Side-chain substitutions in a nanobody designed against a Flammeovirga lipoyl domain-containing protein

The starting design was a 124-residue nanobody directed at a lipoyl domain-containing protein from Flammeovirga.

Target sequence: MIGKLLKSIFGTGDDTKIEERPKRTNYHRNEPPSTIIMPRISDDITSCKIVEWKIKVGDKIDVGSIVAEVDTNKATFEIESYEFGTVLHITNKKEIDIDEMMCIIGNPDDDISPLLND

Starting nanobody: QVQLQESGGGLVQAGGSLRLSCAASGRTFRIPAMGWFRQAPGKEREFVAAVRWSTGSTYYADSVKGRFTISRDNAKNTVFLQMNSLKPEDTAVYYCAGANVVASLRSQEIYLYWGKGTQVTVSS

Predicted structure:
């Protein structure tokens, strides 16, 4: 079946065998601020449009926290954080290329100017 | 560059059990979604099971519910498929798959990374 593309129905799996993950109680990082970048989704997708940010500057987030819903021509997806910490900056772009910065995670007093120098 | 490696396939009699493993290596810290698909000779690849890393939520094809269990190792990028009460129609190449995004985990189109597969043969 060549070229059949099913529009994905957003399904998060919500009613069975959910494994509990310990809730983070300390969001202080011992590492410099880090960026969350737009991940590679498939070989033919070069950018994604932001449908909805699920975070705001000042939020405390953990690994696995949902950062945004994004759209492609094929479906809507959720982007998960791979960092814990405080959200320091969110790009104002509405369409973000693969590997481009989406947001910056760090400690509230971090200097993020080097990460914004473009 | 994520690489997926399946293991645990083989020959088993109907009614028996097998446990498949899939280890992920490469630069990705944790893969948000991992799953199993299978393809029997002359048939299309079909969904078997998937798990979302962050919540542990699991999803199963109707044909395997109650017989197969997907699980993950919290310390590693490794998923398992415990296959019980195997039937001859479960005979297939089983593929491990991974996705960097969360959407319908039953749809093979969201999976970017694929293993080379491991053969499972269930004799009657």
């Amino acid at each position: 079946m060549i070229g059949k593309l099913l529009k994905s129905i957003f399904g998060t799996g919500d009613d069975t065998k959910i494994e509990e993950r310990p809730k983070r109680t300390n969001y202080h990082r011992n590492e410099p601020p880090s960026t969350i970048i737009m991940p590679r989704i498939s070989d033919d997708i070069t950018s994604c449009k932001i449908v909805e940010w699920k975070i705001k500057v000042g939020d405390k987030i953990d690994v696995g926290s949902i950062v945004a819903e994004v759209d492609t021509n094929k479906a809507t997806f959720e982007i998960e954080s791979y960092e814990f910490g405080t959200v320091l900056h969110i790009t104002n772009k509405k369409e973000i290329d693969i590997d481009e910065m989406m947001c910056i995670i760090g400690n509230p007093d971090d200097d993020i100017s080097p990460l914004l120098n473009d | 560059q994520v690489q997926l490696q399946e293991s645990g396939g083989g020959l088993v009699q109907a009614g028996g059990s097998l446990r498949l493993s899939c280890a992920a290596s490469g630069r990705t810290f944790r893969i948000p979604a991992m799953g199993w698909f299978r393809q029997a000779p002359g048939k299309e690849r079909e969904f078997v099971a998937a798990v979302r890393w962050s919540t542990g939520s699991t999803y199963y094809a109707d044909s395997v519910k109650g017989r197969f269990t997907i699980s993950r190792d919290n310390a590693k990028n490794t998923v398992f498929l415990q296959m019980n009460s195997l039937k001859p129609e479960d005979t297939a190449v089983y593929y491990c798959a991974g996705a960097n995004v969360v959407a319908s985990l039953r749809s093979q189109e969201i999976y970017l990374y694929w293993g080379k597969g491991t053969q499972v043969t269930v004799s009657s």

Numbering ran sequentially along each chain, without an antibody scheme. The nanobody sat mainly on a target strand and a neighboring loop. In CDR2, Arg52 formed a salt bridge and Ser54 a hydrogen bond with target Glu80. In CDR3, Asn100 rested on target Pro39 and hydrogen-bonded to the backbone of target Arg40. Binder Val101 lay against target Ile41 and Phe77, Val102 against target Glu80, Ala103 against target Phe77, and Leu112 along target residues 40 to 42.

All structures and outcomes here were computed, and none was measured in an assay. Each mutant was made from, and compared with, the best design up to that point, called the working design.

1. With alanine 103 to leucine in CDR3, binding was expected to decrease. The small alanine had fitted against target Phe77, whereas the leucine mutant could not be docked with confidence. A branched side chain may have been awkward here, though no reliable contacts were available to confirm it.

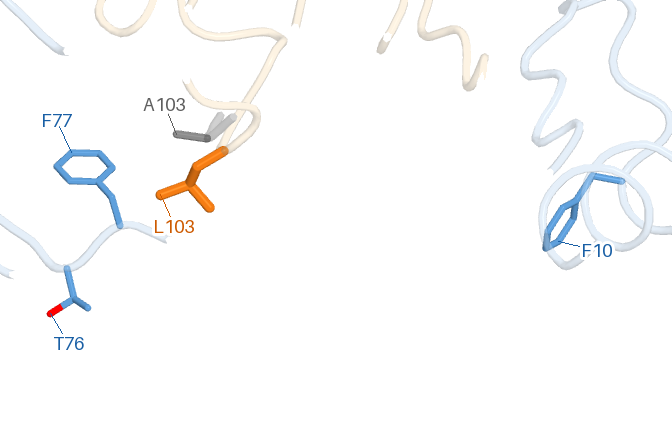
Alanine 103 to leucine near target Phe10, Thr76 and Phe77, with the old side chain gray, the new one orange and target residues blue. The close-ups each come from a single predicted structure, whose polar contacts are dashed; the text follows the consensus of the predictions, so the two can differ.

2. The valine 102 to isoleucine mutant behaved as an improved binder in the prediction. Isoleucine kept valine's contact with target Glu80 and added a backbone-to-backbone hydrogen bond with target Glu78. Since side-chain atoms take no part in such a bond, the extra carbon presumably helped by settling CDR3 against the strand. This became the working design.

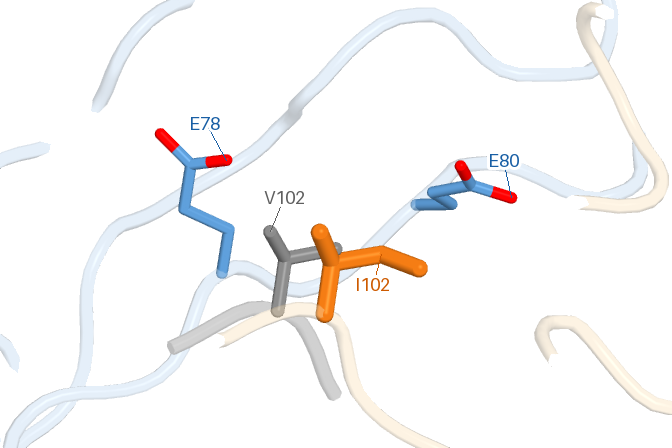
Valine 102 to isoleucine beside target Glu78 and Glu80.

3. The predicted effect of threonine 55 to aspartate, glycine 56 to arginine and leucine 112 to tyrosine was that binding became neither stronger nor weaker. Binder Tyr112 retained leucine's contacts and added a hydrogen bond to target Asp43. Position 55 lost its faint touch on target Glu19, while Arg56 leaned on that glutamate but brought positive charge near target Arg21. Gains and costs may have cancelled, and the working design stood.

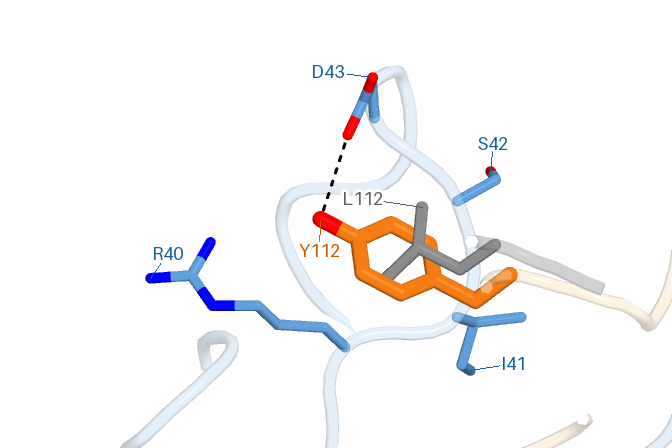
Leucine 112 to tyrosine beside target Arg40, Ile41, Ser42 and Asp43.

4. Glycine 56 to lysine with isoleucine 102 to phenylalanine seemed, in the model, unfavorable to binding. Glycine had only grazed target Glu19, while isoleucine had lain against the target strand, and the mutant had no dependable pose. Because the previous mutant had tolerated a long cation at 56, the bulky ring at 102 was the likelier cause, but it was not tested alone.

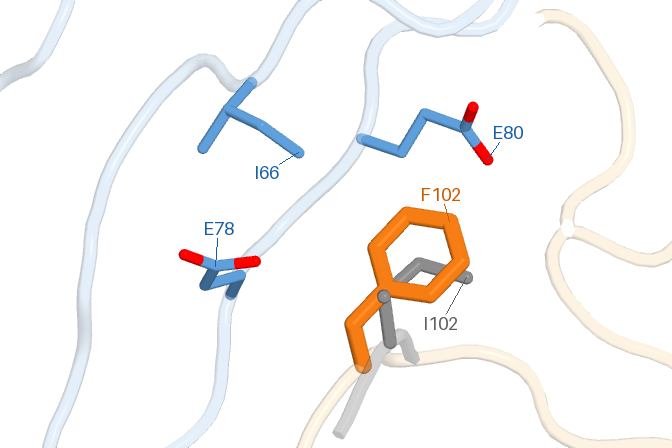
Isoleucine 102 to phenylalanine near target Ile66, Glu78 and Glu80.

5. After arginine 30 to tyrosine, glycine 56 to phenylalanine and valine 101 to isoleucine, the nanobody was predicted to bind more loosely. Its placement was too uncertain to read new contacts. Positions 30 and 56 had been peripheral, whereas binder Val101 had nestled against target Ile41 and Phe77. Crowding there was one possible explanation among the three substitutions.

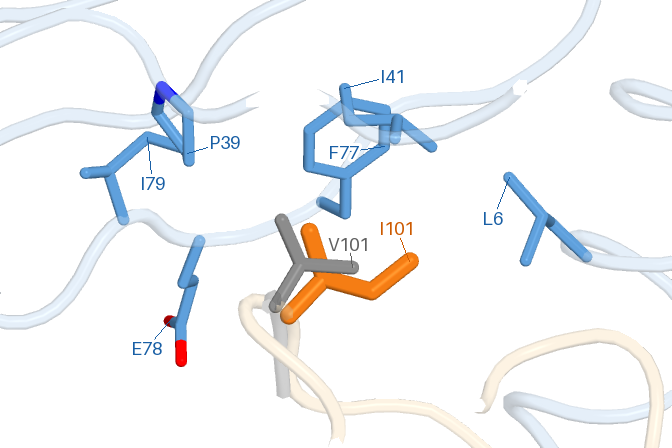
Valine 101 to isoleucine among target Pro39, Ile41, Phe77 and Ile79.

6. The mutant combining isoleucine 102 to valine, serine 104 to arginine and isoleucine 110 to tyrosine was computed to bind more strongly than the working design. The pose shifted, and the restored valine lost the backbone bond to target Glu78 and only brushed Glu80. Position 104 traded a faint contact with target Phe10 for one with Ala75, and Tyr110 took over isoleucine's place on target Phe77. Aromatic packing may have helped, but these contacts did not clearly explain the gain. All three substitutions were carried forward.

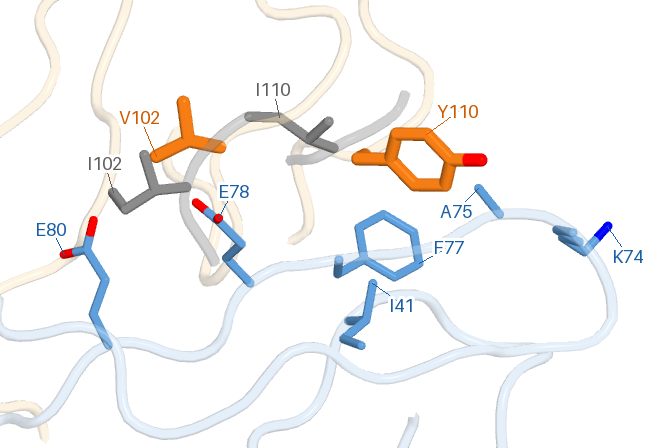
Isoleucine 110 to tyrosine and isoleucine 102 to valine, with target Ile41, Phe77, Glu78 and Glu80.

7. With arginine 106 to histidine, binding was expected to fall below that of the working design. The arginine had formed a salt bridge with target Asp15, but histidine, shorter and mostly uncharged, found no lasting partner. Binder Glu109 also came near the like charge of target Asp44. The position seemed to benefit from arginine's reach and polar tip.

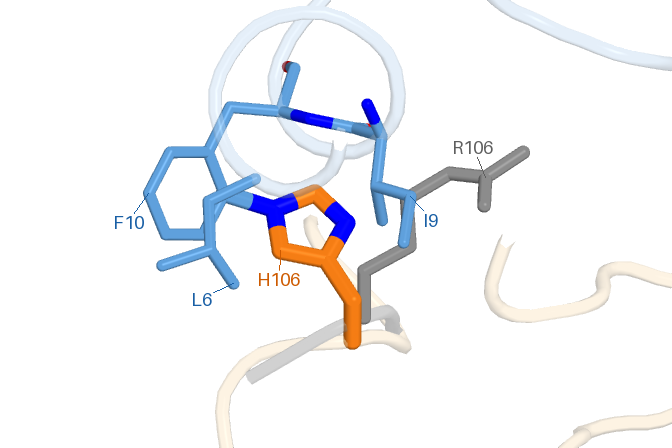
Arginine 106 to histidine near target Leu6, Ile9 and Phe10, with the old binder laid onto the new pose.

8. The serine 57 to tryptophan mutant was modelled as a compromised binder. This CDR2 serine had only skimmed target Lys17 and Ile18, while tryptophan pressed against target Thr16 and Lys17. The added contact did not explain the loss, although a large hydrophobic ring may have been poorly suited to this polar stretch of loop.

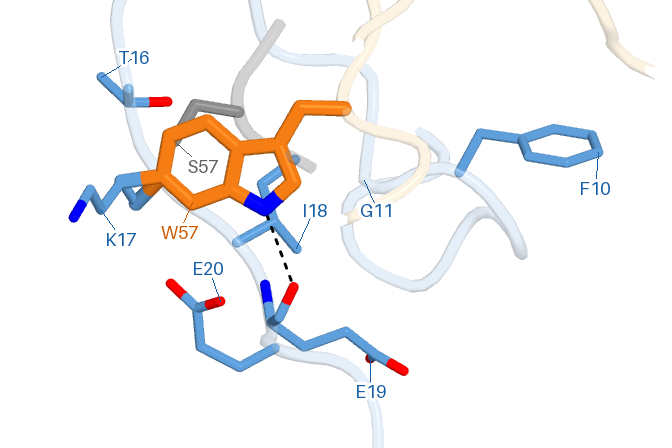
Serine 57 to tryptophan near target Phe10, Thr16, Lys17 and Ile18.

9. The predicted effect of tyrosine 59 to glycine was stronger binding. Tyrosine had rested on target Asp15, and glycine merely grazed target Ile9, but the pose moved. Binder Ala50 gained contact with target Phe10, Val102 with target Glu80 and Arg104 with target Ala75, while Ala103 loosened from target Phe77. Removing the ring probably made room for the target's hydrophobic Ile9 and Phe10. Gly59 joined the working design.

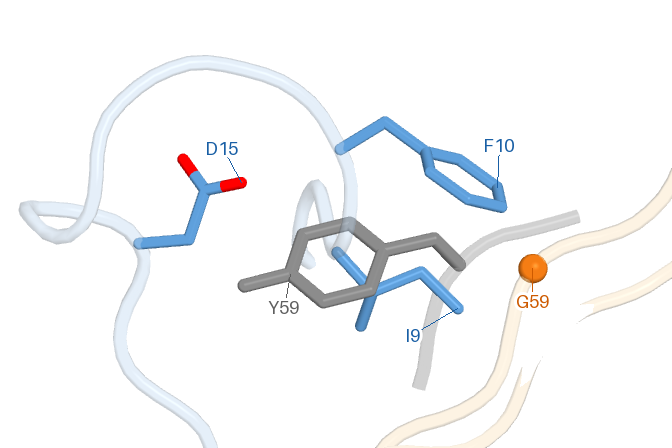
Tyrosine 59 to glycine near target Ile9, Phe10 and Asp15.

10. Serine 54 to aspartate appeared, by computation, highly unfavorable to binding. Serine had hydrogen-bonded to target Glu80 and, through its backbone, to target Arg21. Aspartate formed a salt bridge with Arg21 and touched target Gly64, but lost the bond to Glu80. Replacing a hydrogen-bond donor with a negative charge near that glutamate probably cost more than the salt bridge returned.

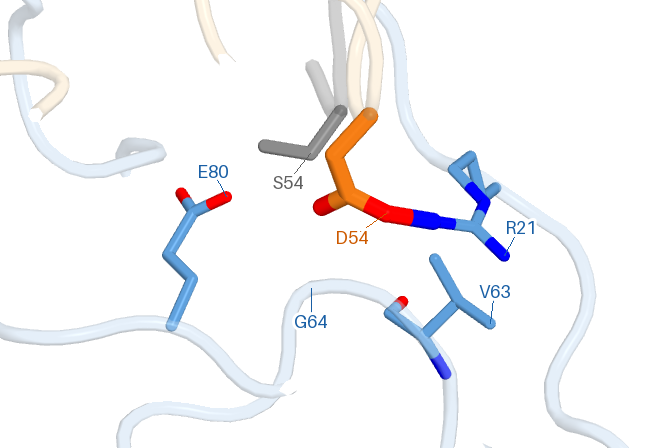
Serine 54 to aspartate among target Arg21, Val63, Gly64 and Glu80.

11. After alanine 103 to methionine and tyrosine 110 to tryptophan, the nanobody was predicted to bind more tightly. Where alanine had scarcely reached target Phe77, methionine lay against both Phe77 and Glu78. Tryptophan kept tyrosine's contacts with target Ile41, Ser42 and Phe77 and extended to Ile45 and Lys74. Binder Arg104 also gained a hydrogen bond to target Thr76. The pair seemed to cover this largely hydrophobic patch more fully, though neither could be credited alone, and both were kept.

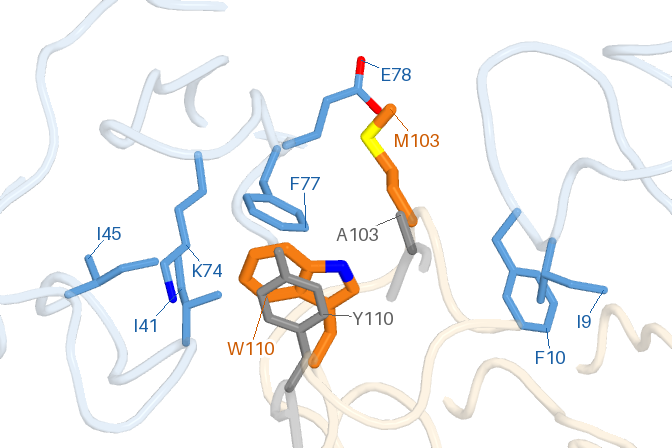
Tyrosine 110 to tryptophan and alanine 103 to methionine, with target Ile41, Ile45, Lys74, Phe77 and Glu78.

12. The mutant with alanine 50 to threonine and leucine 105 to serine was computed to bind less strongly than the working design. Alanine had touched target Phe10, and leucine both Ile9 and Phe10, but neither polar replacement held a contact. The pose shifted and binder Phe47 lost target Ile9, among other changes. A new backbone bond from binder Val102 to target Glu78 apparently could not repay the lost hydrophobic packing.

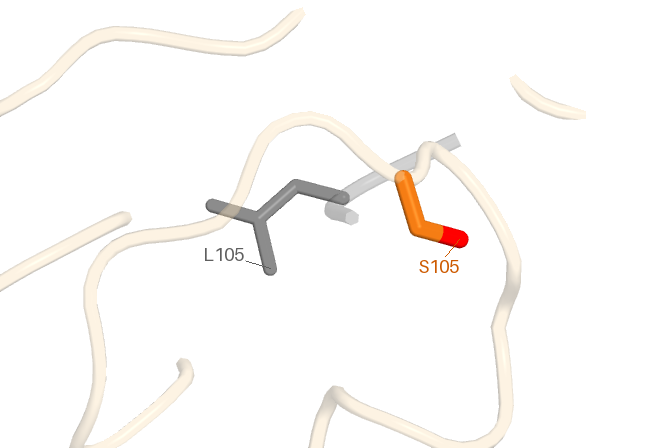
Leucine 105 to serine, with the old binder laid onto the new pose and no target residue close enough to be drawn.

13. With serine 54 to arginine and arginine 106 to tyrosine, binding was expected to decrease sharply. Arg54 reached target Gly64 and its backbone but gave up serine's bonds to target Arg21 and Glu80. Binder Arg106 had by now been touching target Ile9 and bonding to the backbone of Lys7, and tyrosine replaced both with a contact on target Phe10. Each position had already suffered from a single substitution, so both may have contributed.

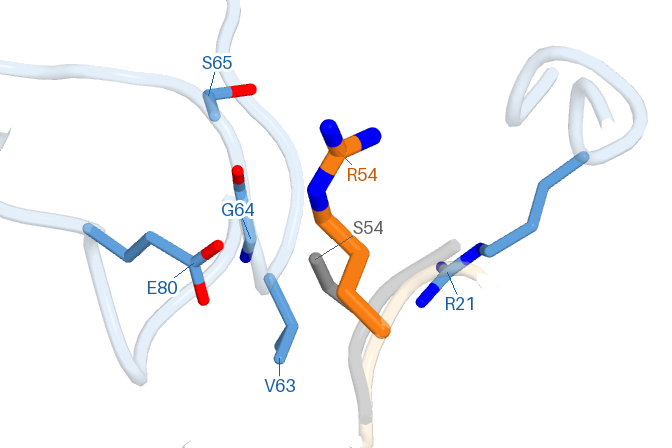
Serine 54 to arginine near target Arg21, Gly64 and Glu80.

14. The mutant carrying threonine 58 to proline and valine 101 to asparagine was modelled as a severely compromised binder. No trustworthy pose emerged, so explanations rested on the old contacts. Binder Thr58 had shared a backbone hydrogen bond with target Thr16, which proline, lacking an amide hydrogen, might disrupt. Asparagine would have put a polar group against the nonpolar target Ile41 and Phe77.

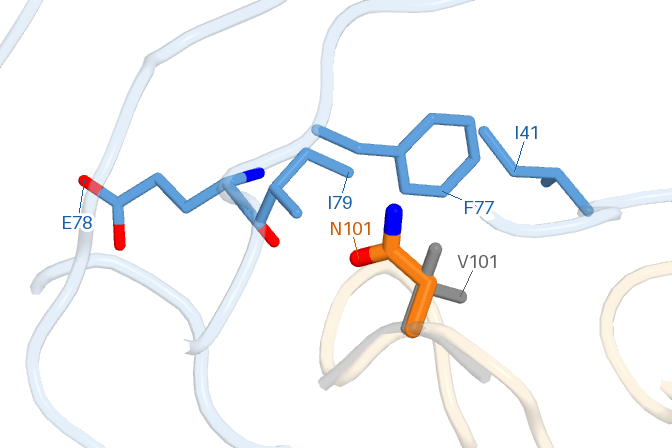
Valine 101 to asparagine near target Ile41 and Phe77, with the mutant laid onto the earlier design's pose.

15. The predicted effect of phenylalanine 29 to leucine, valine 102 to glycine and tryptophan 110 to arginine was much weaker binding. The model could not settle on a placement. Binder Phe29 had rested on target Tyr82, Val102 on target Glu80, and Trp110 on the broad patch around target Phe77. Each replacement offered less nonpolar surface, a plausible cause that could not be assigned to any one position.

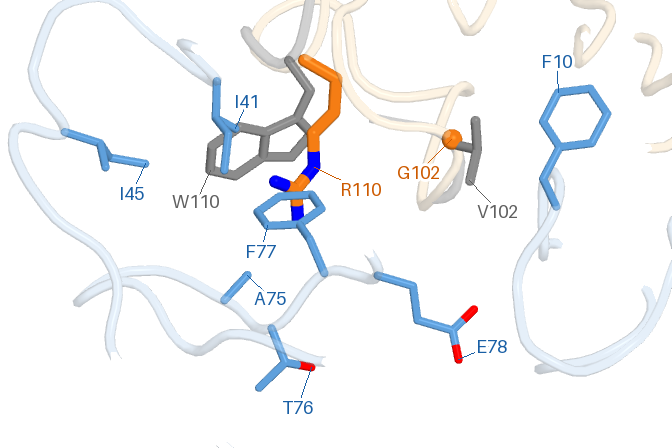
Tryptophan 110 to arginine and valine 102 to glycine near target Ile41, Ile45, Phe77 and Glu78, with the mutant laid onto the earlier design's pose.

16. Arginine 52 to serine, glycine 59 to serine and leucine 105 to methionine together seemed, in the prediction, very unfavorable to binding. Ser52 lost arginine's salt bridge with target Glu80 and its contact with Phe10, and Met105 did not retain leucine's hold on target Ile9 and Phe10. Ser59 only brushed target Asp14 and Asp15. As the pose shifted, binder Phe47, Ala50 and Ser57 also let go of Ile9 or Phe10, suggesting that the whole hydrophobic cluster had come apart.

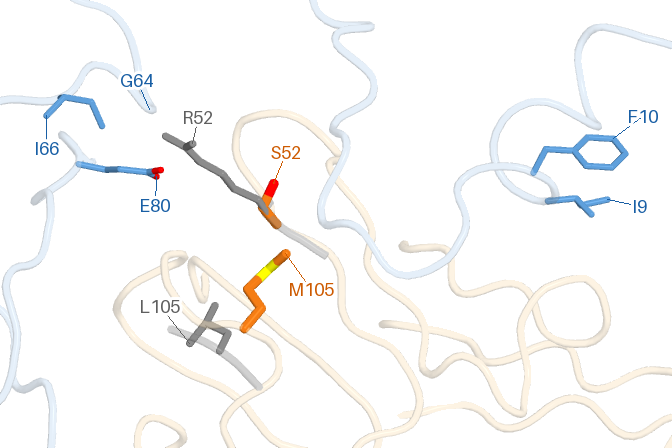
Arginine 52 to serine and leucine 105 to methionine, with target Ile9, Phe10 and Glu80.

17. After methionine 103 to leucine and arginine 106 to serine, the nanobody was predicted to bind far more loosely. Leucine kept target Phe77 but lost Glu78. Serine bonded to the backbone of target Phe10, replacing arginine's contacts with Lys7 and Ile9. Binder Arg104 lost its hydrogen bonds to target Thr76, and Phe47 lost target Ile9. The result agreed with the earlier setbacks at both positions without separating their effects.

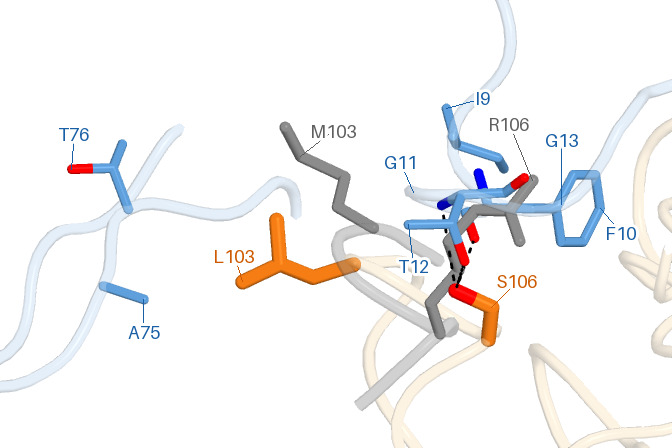
Methionine 103 to leucine and arginine 106 to serine, with target Ile9, Phe10, Ala75 and Thr76.

18. The mutant with threonine 58 to isoleucine and leucine 112 to glutamate was computed to bind much less strongly than the working design. Its pose was unreliable. Isoleucine could in principle have kept threonine's backbone bond with target Thr16, whereas glutamate put a charge where leucine had covered target Arg40, Ile41 and Ser42, near the acidic Asp43. The glutamate was a reasonable suspect, but the threonine substitution could not be excluded.

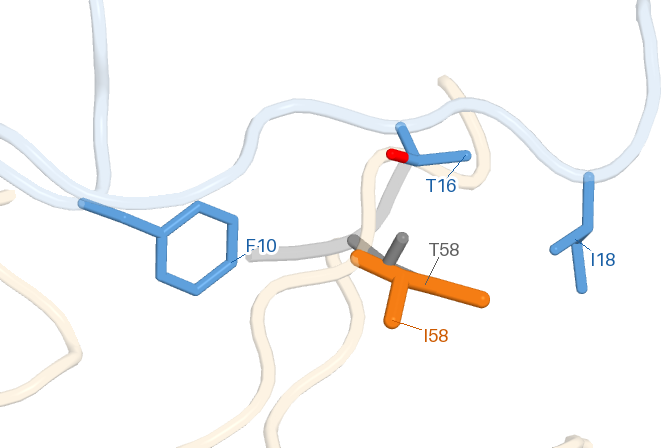
Threonine 58 to isoleucine near target Phe10, Thr16 and Ile18.

The best design overall was mutant 11. It differed from the start by tyrosine 59 to glycine, alanine 103 to methionine, serine 104 to arginine and isoleucine 110 to tryptophan, with position 102 back at valine. It was predicted to bind far better than the starting design, through a confidently modelled interface.

Final nanobody: QVQLQESGGGLVQAGGSLRLSCAASGRTFRIPAMGWFRQAPGKEREFVAAVRWSTGSTGYADSVKGRFTISRDNAKNTVFLQMNSLKPEDTAVYYCAGANVVMRLRSQEWYLYWGKGTQVTVSS

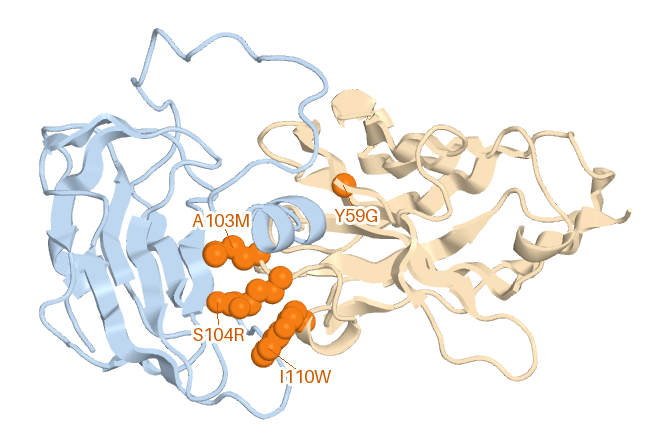
The final complex, with the target pale blue, the binder pale orange and side chains that differ from the start as orange spheres.

The predictions favored covering two hydrophobic areas of the target. Around target Ile41 and Phe77, they favored valine at binder position 101, flexible methionine rather than leucine at 103, a large aromatic at 110, and leucine or tyrosine at 112. Around target Ile9 and Phe10, they favored Phe47, Ala50 and Leu105, with glycine at 59 and serine at 57 apparently leaving room.

The favored polar anchors were binder Arg52 and the small, neutral Ser54 at target Glu80, Arg104 at target Thr76, and Arg106 toward the target's N-terminal segment. Binder Asn100 and Thr58 supplied bonds to the target backbone, and valine or isoleucine suited 102.

The clearest things to avoid, because each was tested alone, were aspartate at 54, tryptophan at 57, leucine at 103 and histidine at 106, along with the original tyrosine at 59. Less certainly, since the substitutions came in groups, the predictions also disfavored polar or charged residues at 101, 105, 110 and 112.